# Nanobody substitutions against NADH-quinone oxidoreductase subunit C

The target was NADH-quinone oxidoreductase subunit C from a Lachnospiraceae bacterium.

Target sequence: MRENYELTVIDCSELAGCALNMRRENARLVQICAVSIPDGYELSYSFAKEYEFINYRIVINENDKVVSIGDIYPGAVFYENEMKELFGVNIESMYLDYNNKLYKIETETPFKK

Starting nanobody, numbered sequentially along the chain: QVQLQESGGGLVQAGGSLRLSCAASGNPSYIILMGWYRQAPGKERELVASILKKGNTRYADSVKGRFTISRDNAKNTVYLQMNSLKPEDTAVYYCAAARRVSLGSWGLYESDYEYWGQGTQVTVSS

Backbone model:
Amino acid sequence: MRENYELTVIDCSELAGCALNMRRENARLVQICAVSIPDGYELSYSFAKEYEFINYRIVINENDKVVSIGDIYPGAVFYENEMKELFGVNIESMYLDYNNKLYKIETETPFKK
Amino acid sequence: QVQLQESGGGLVQAGGSLRLSCAASGNPSYIILMGWYRQAPGKERELVASILKKGNTRYADSVKGRFTISRDNAKNTVYLQMNSLKPEDTAVYYCAAARRVSLGSWGLYESDYEYWGQGTQVTVSS
């Protein structure tokens, strides 16, 4: 365990924004862990930069849709495929998740932040 | 805390079969990963087989085709059916379980497992 450790529980809709911020700060995606809970899963996305270990946790049920961060962190695709195959997690691309999501990201998010 | 209890070990002649069972208790409904490890005298403990709650399995090369892991999620029990046993299969067999998994490497490493049973002896005579 690294000395500097952060954990933030977020709504699953915030995940892409958190990943974009991590990419901007030159953090690496280190790991994704799944923990079983009564009605779903806790998914923890772990990022590291220099002296910090930063974790975002989402809590989902079988009906929740999780937007892929593979366009931000290509290495995430391996983990996301396993989440789908092993746990049945609904992973959607930014483009397919919402007809306008990729469109919105291109016009607003990367250039306004 | 999760507790694991193995049963079904014993003495068997080469070519024979045994079925090991491992029951989880103490809040076991959140167990995603279960598996079997074994340790022969003078050797390191090694993976035999692992299984996810959804039924996905992994096996050591030395047991593929002879051993079958399965689980009954309603009973929180994992089984190891061991057929065509050889003297080399002689070992203490340990049940292991975890509530979390690291994606990509699930079930491959001893450090993946959070809970361990006390072990059951399997002895295969020639």
């Amino acid at each position: 365990m690294r000395e500097n450790y952060e954990l933030t529980v977020i709504d699953c809709s915030e995940l892409a924004g958190c990943a974009l911020n991590m990419r901007r700060e030159n953090a690496r995606l280190v790991q994704i862990c799944a923990v079983s809970i009564p009605d779903g899963y806790e998914l923890s996305y772990s990022f590291a930069k220099e002296y910090e270990f930063i974790n975002y946790r989402i809590v989902i049920n079988e009906n929740d849709k999780v937007v892929s961060i593979g366009d931000i962190y290509p290495g995430a695709v391996f983990y996301e495929n396993e989440m789908k195959e092993l746990f049945g997690v609904n992973i959607e691309s930014m483009y397919l998740d919402y007809n306008n999501k990729l469109y919105k990201i291109e016009t607003e998010t990367p250039f306004k932040k | 805390q999760v507790q694991l209890q193995e049963s079904g070990g014993g003495l068997v002649q080469a070519g024979g079969s045994l079925r090991l069972s491992c029951a989880a208790s103490g809040n076991p409904s959140y167990i995603i990963l279960m598996g079997w490890y074994r340790q022969a005298p003078g050797k390191e403990r090694e993976l035999v087989a692992s299984i996810l709650k959804k039924g996905n399995t992994r096996y050591a090369d030395s047991v593929k085709g002879r051993f079958t892991i399965s689980r009954d999620n309603a009973k929180n029990t994992v089984y190891l059916q061991m057929n065509s046993l050889k003297p080399e299969d002689t070992a203490v067999y340990y049940c292991a379980a975890a509530r979390r998994v690291s994606l990509g490497s699930w079930g491959l490493y001893e450090s993946d497992y959070e809970y361990w049973g006390q072990g059951t002896q399997v002895t295969v005579s020639s």

All structures and effects on binding described here were computed, not measured in a laboratory.

## Trial 1: S102G, L103V, G104P

Following S102G, L103V and G104P in CDR3, the target was predicted to be bound far worse than by the starting design. No reliable pose emerged. Originally, L103 hydrogen-bonded backbone to backbone with target I32 and packed against its side chain, Y79, M83 and F87, while the G104 backbone bonded to target E82. Shorter valine and rigid proline could each have disturbed this anchorage.

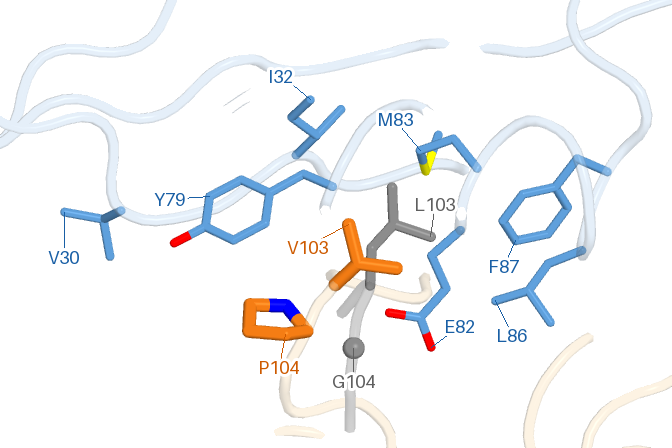
L103V and G104P near target I32, Y79, E82 and M83, with old side chains gray, new ones orange and target residues blue. In every panel, a dashed line is a polar contact in that particular model; a bond that most other predictions lack is treated as absent in the text.

## Trial 2: S102I

For the binder carrying S102I, modelled association was favored over the start. Serine had only grazed target Q31, I32 and C33, whereas isoleucine packed against Q31 and C33. A larger, β-branched side chain plausibly suited this strand-like stretch of CDR3. This became the working design.

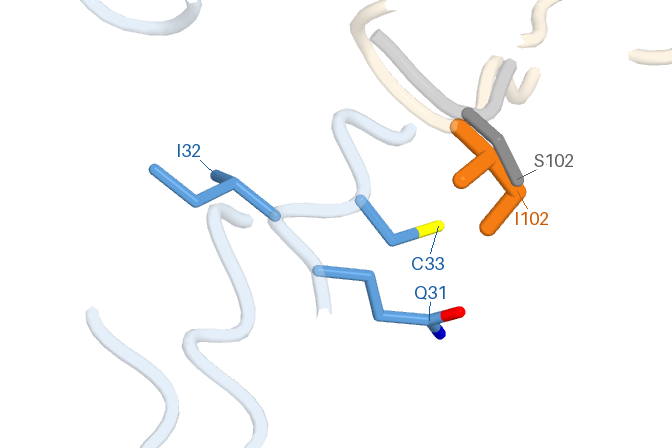
S102I beside target Q31, I32 and C33.

## Trial 3: L52P, V101A, G104L

On this prediction, L52P, V101A and G104L together made binding weaker. In CDR2, proline retained leucine's contact with target L86. A101 kept the backbone bond to target A34 but lost valine's packing on F87. L104 added contacts with target F78, Y79 and E82, yet the combination was dropped.

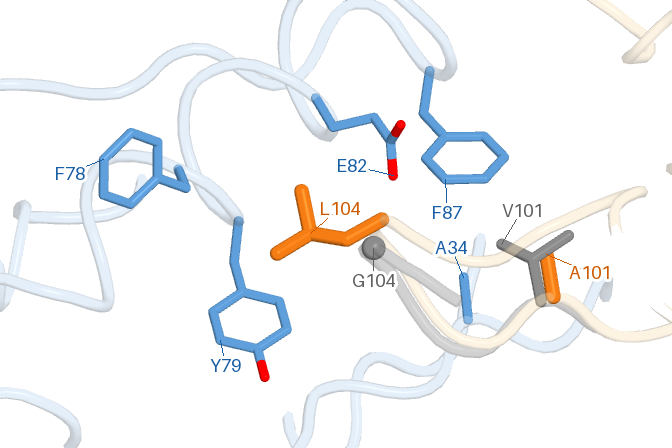
V101A and G104L with target A34, F78, Y79, E82 and F87.

## Trial 4: K54T, L103R

The computed effect of K54T and L103R was a large reduction in target engagement. The complex could not be modelled reliably. K54 had rested on target L86, and L103 against target I32, Y79 and M83. Arginine's charge probably suited that greasy patch poorly, though K54T may have contributed.

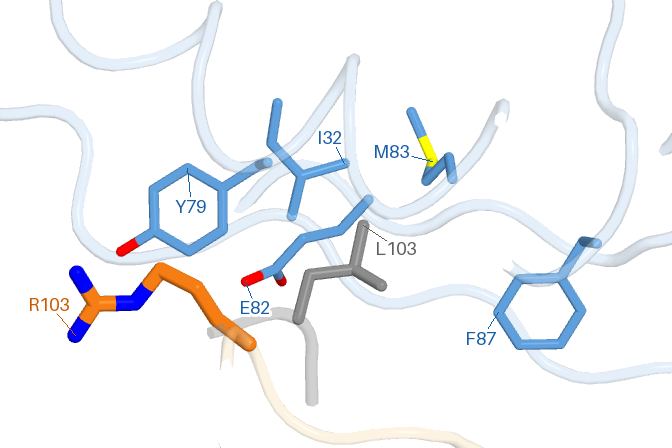
L103R among target I32, Y79, E82, M83 and F87.

## Trial 5: R99Y

R99Y was a probable wash for predicted binding. Both arginine and tyrosine met target S36 through a backbone-to-backbone hydrogen bond, which may explain why side-chain identity mattered little. The working design kept R99.

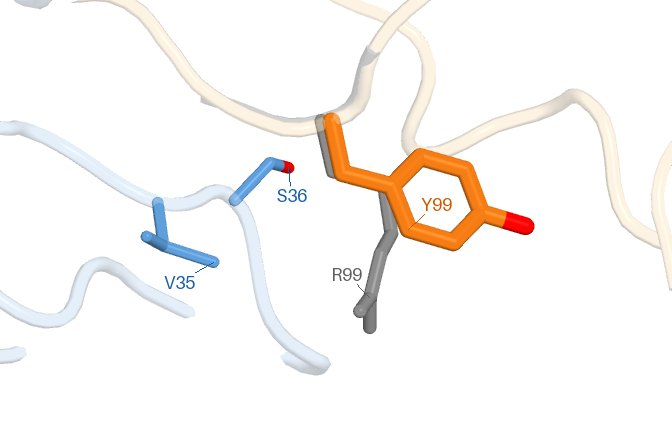
R99Y beside target V35 and S36.

## Trial 6: G104M

Following G104M, the target was expected to be bound worse than by the working design. Methionine preserved the backbone bond to target E82 and added packing on F78, Y79 and E82, but binder R100 lost its contact with target C33. Accommodating a side chain here may have strained the loop, so glycine stayed.

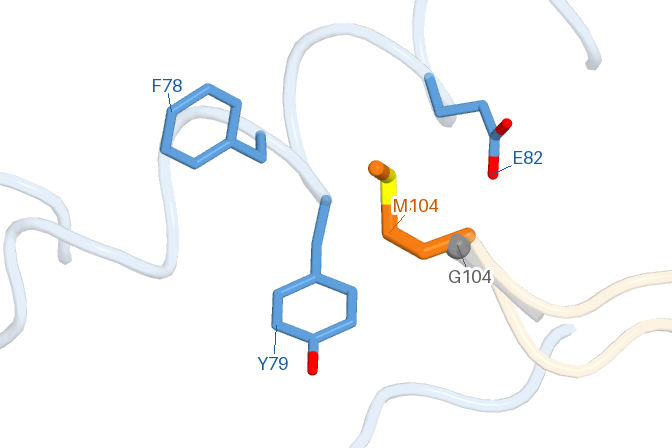
G104M against target F78, Y79 and E82.

## Trial 7: K54R, V101R, L103I

With K54R, V101R and L103I, modelled association was strongly disfavored. No credible pose was found. Arginine put a charge where V101 had touched target F87, and isoleucine reshaped the side chain facing target I32, Y79 and M83. Neither could be singled out, nor could the change at K54.

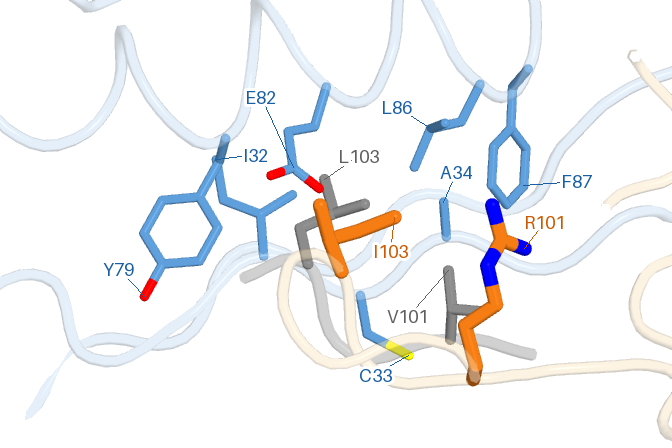
L103I and V101R near target I32, A34, Y79 and F87.

## Trial 8: I32L, G104N

On this prediction, I32L and G104N made binding much weaker. In CDR1, binder residue 32 exchanged its contact with target F87 for V35 and S36. N104 touched target Y79 but lacked glycine's backbone bond to E82. That loss was a plausible cause, although the pair was not separated.

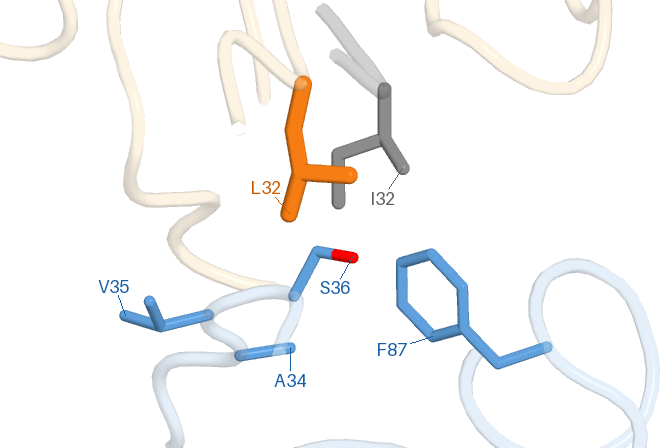
Binder I32L near target A34, V35, S36 and F87.

## Trial 9: I32R, R99I, I102T

Predicted engagement fell sharply with I32R, R99I and I102T. The model gave no dependable pose. Binder I32 had packed on target F87, and I102 on target Q31 and C33, so two hydrophobic contact residues became charged or polar at once. The contribution of R99I was unclear.

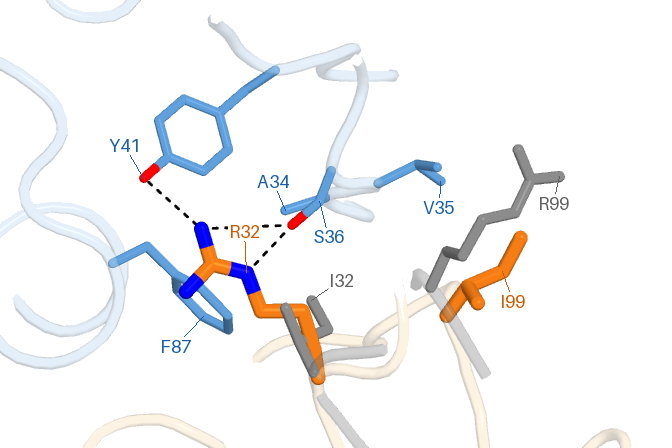
Binder I32R and R99I near target V35, S36, Y41 and F87.

## Trial 10: L52Y, V101S

L52Y with V101S was a probable major impairment of modelled binding. Y52 reached target F87 as well as L86, and S101 kept valine's contacts with target A34 and F87. Binder K54 and W106 gained packing on target F87 and E82, respectively, but I102 lost Q31 and C33. That loss, or a hydroxyl beside F87, may have outweighed the gains.

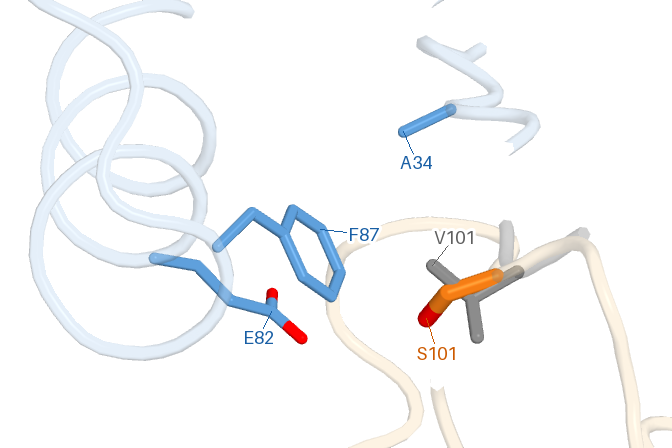
V101S with target A34, E82 and F87.

## Trial 11: V101I, I102P, L103E

Following V101I, I102P and L103E, the target was predicted to be bound far worse. No trustworthy pose remained. This segment had paired with the target strand at I32 and A34. Proline could have distorted that pairing, while glutamate brought a charge to the hydrophobic site formerly held by L103.

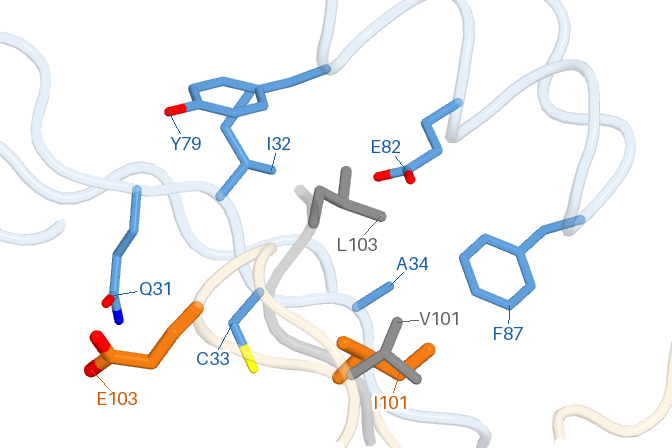
L103E and V101I laid onto the earlier design's pose, near target I32, A34, Y79 and F87.

## Trial 12: V101I, W106N

For the binder carrying V101I and W106N, computed association was heavily disfavored. The binder could not be placed with confidence. W106 had hydrogen-bonded to target E82, which the shorter asparagine might not reach, and isoleucine might have crowded target F87. Either could have been responsible.

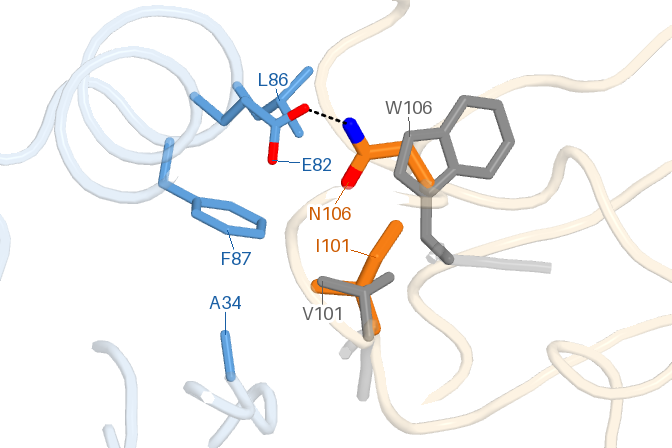
V101I and W106N near target A34, E82, L86 and F87.

## Trial 13: Y30E, N56Y, R58I

On this prediction, Y30E, N56Y and R58I made binding much weaker. The pose became uncertain. Y30 had packed on target I37 and P38, N56 on target L86, and R58 had brushed target E82. Removing a positive charge near that glutamate may have hurt, but all three sites changed together.

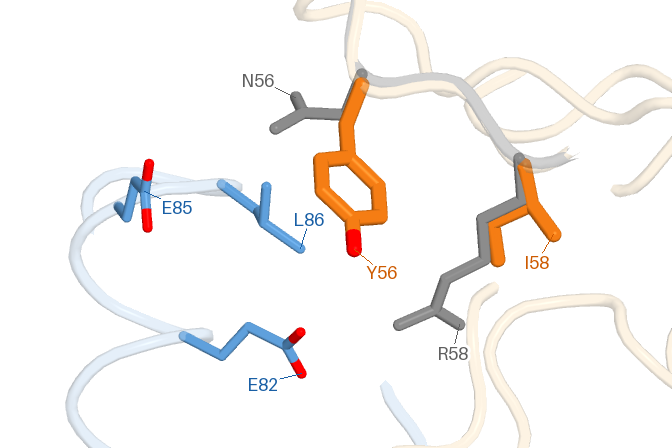
N56Y and R58I laid onto the earlier design's pose, near target E82, E85 and L86.

## Trial 14: Y30W, L52Y, G104P

Y30W, L52Y and G104P greatly reduced predicted engagement. Both new aromatics extended their contacts, W30 adding target S36 to I37 and P38, and Y52 adding target F87 to L86. P104 touched target Y79 but lost the backbone bond to E82. Proline has no amide hydrogen to donate, making it a reasonable suspect.

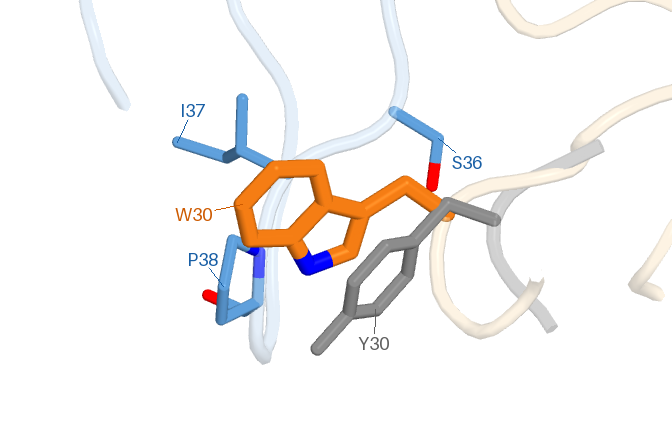
Y30W against target S36, I37 and P38.

## Trial 15: G104K

G104K was a probable severe impairment of computed binding. This substitution alone left no convincing pose. Together with G104M, it suggested that the position beside target E82 needed glycine's small size or backbone freedom, even when the replacement offered a complementary charge.

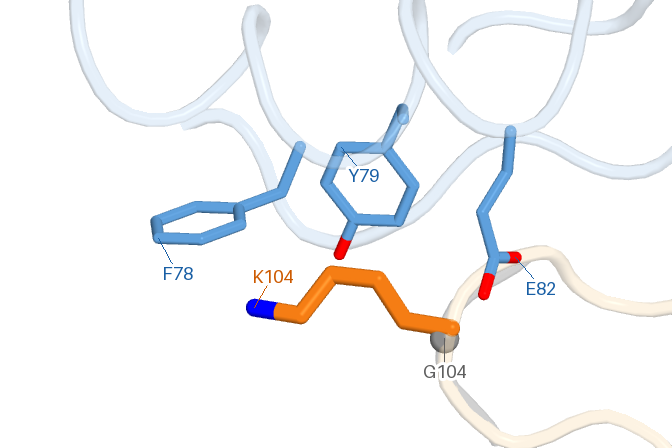
G104K near target F78, Y79 and E82.

## Trial 16: I32L, K53R, R99Y

Following I32L, K53R and R99Y, the target was predicted to be bound better than by the working design. L32 kept target F87 while adding V35 and S36, and binder Y30 also gained S36. Residue 53 made no steady contact before or after, and Y99 lost the backbone bond to target S36, only skimming the strand. Broader leucine packing was a plausible explanation, which would point to G104N as the liability in trial 8. All three substitutions were carried forward.

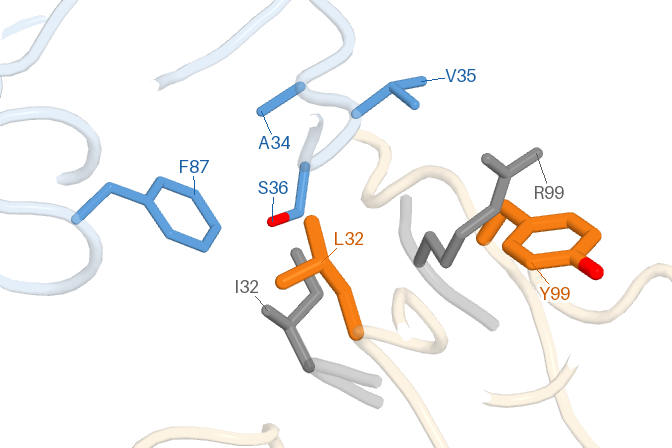
Binder I32L and R99Y near target A34, V35, S36 and F87.

## Trial 17: Y30N, L52I

With Y30N and L52I, modelled association was favored over the working design. Both positions actually lost packing: N30 left target I37 and P38 and only grazed S36, while I52 loosened its contact with target L86. However, binder L32 gained target Y41, and R53 formed a hydrogen bond to target S36. The changes may have let those neighbors settle closer. Both were kept.

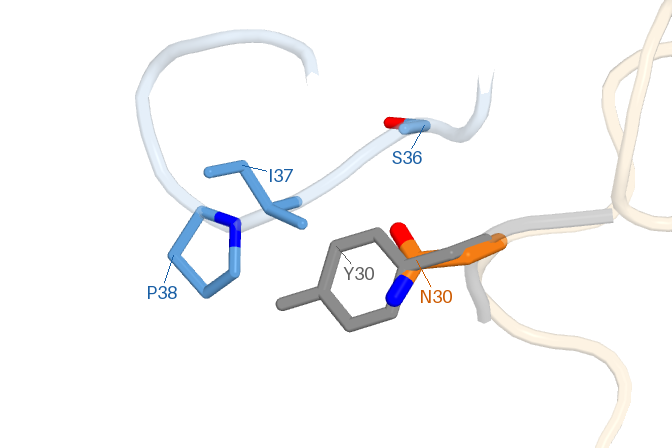
Y30N near target S36, I37 and P38.

## Trial 18: L32S, K54H, N56H

On this prediction, L32S, K54H and N56H made binding far weaker. Serine replaced leucine's packing on target V35, S36, Y41 and F87 with a hydrogen bond to S36, and binder R53 lost its own bond there. H54 bonded to target Y41 instead of the E85 backbone, which H56 took up while keeping L86. Binder I102 regained target C33. The new contacts apparently could not compensate for the lost hydrophobic packing.

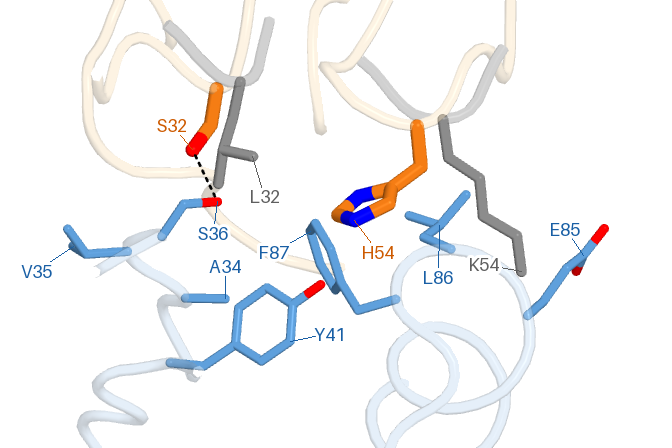
L32S and K54H near target V35, S36, Y41, E85 and F87.

## What the target wanted

The best design came from trial 17 and carried Y30N, I32L, L52I, K53R, R99Y and S102I. It was predicted to bind far better than the start, with a confidently modelled interface.

Final sequence: QVQLQESGGGLVQAGGSLRLSCAASGNPSNILLMGWYRQAPGKERELVASIIRKGNTRYADSVKGRFTISRDNAKNTVYLQMNSLKPEDTAVYYCAAAYRVILGSWGLYESDYEYWGQGTQVTVSS

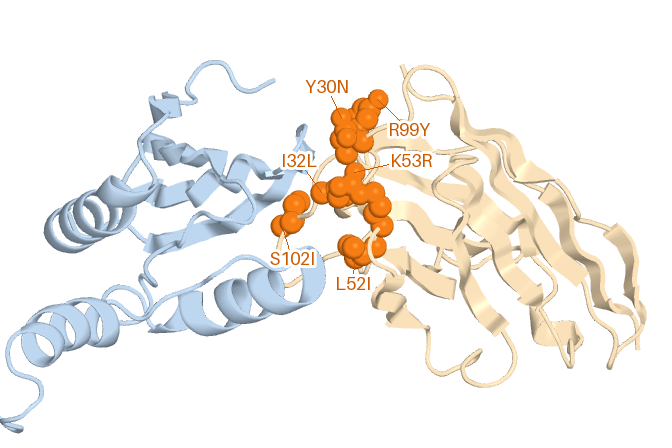
The final complex, with the target pale blue, the binder pale orange and side chains differing from the start as orange spheres.

The predictions favored a CDR3 paired with the target strand, the backbones of V101 and L103 bonding to target A34 and I32. Hydrophobic side chains suited this core: V101 on target F87, I102 on Q31, and L103 against I32, Y79 and M83. Binder R100 lay along target C33 and V35, and CDR1 leucine 32 bridged target V35, S36, Y41 and F87.

Around that core, the favored design placed polar partners. Target E82 received hydrogen bonds from the G104 backbone and W106, and a salt bridge from R58. Binder R53 bonded to target S36 and K54 to the E85 backbone, while N56 and W106 covered target L86.

The predictions argued most directly against replacing G104. They also disfavored every variant altering V101 or L103, or making binder residue 32 polar, although those substitutions always came with others. Extra contacts alone were a poor guide: the aromatic at binder position 30 was dispensable, and added bulk did not rescue designs that disturbed the CDR3 core.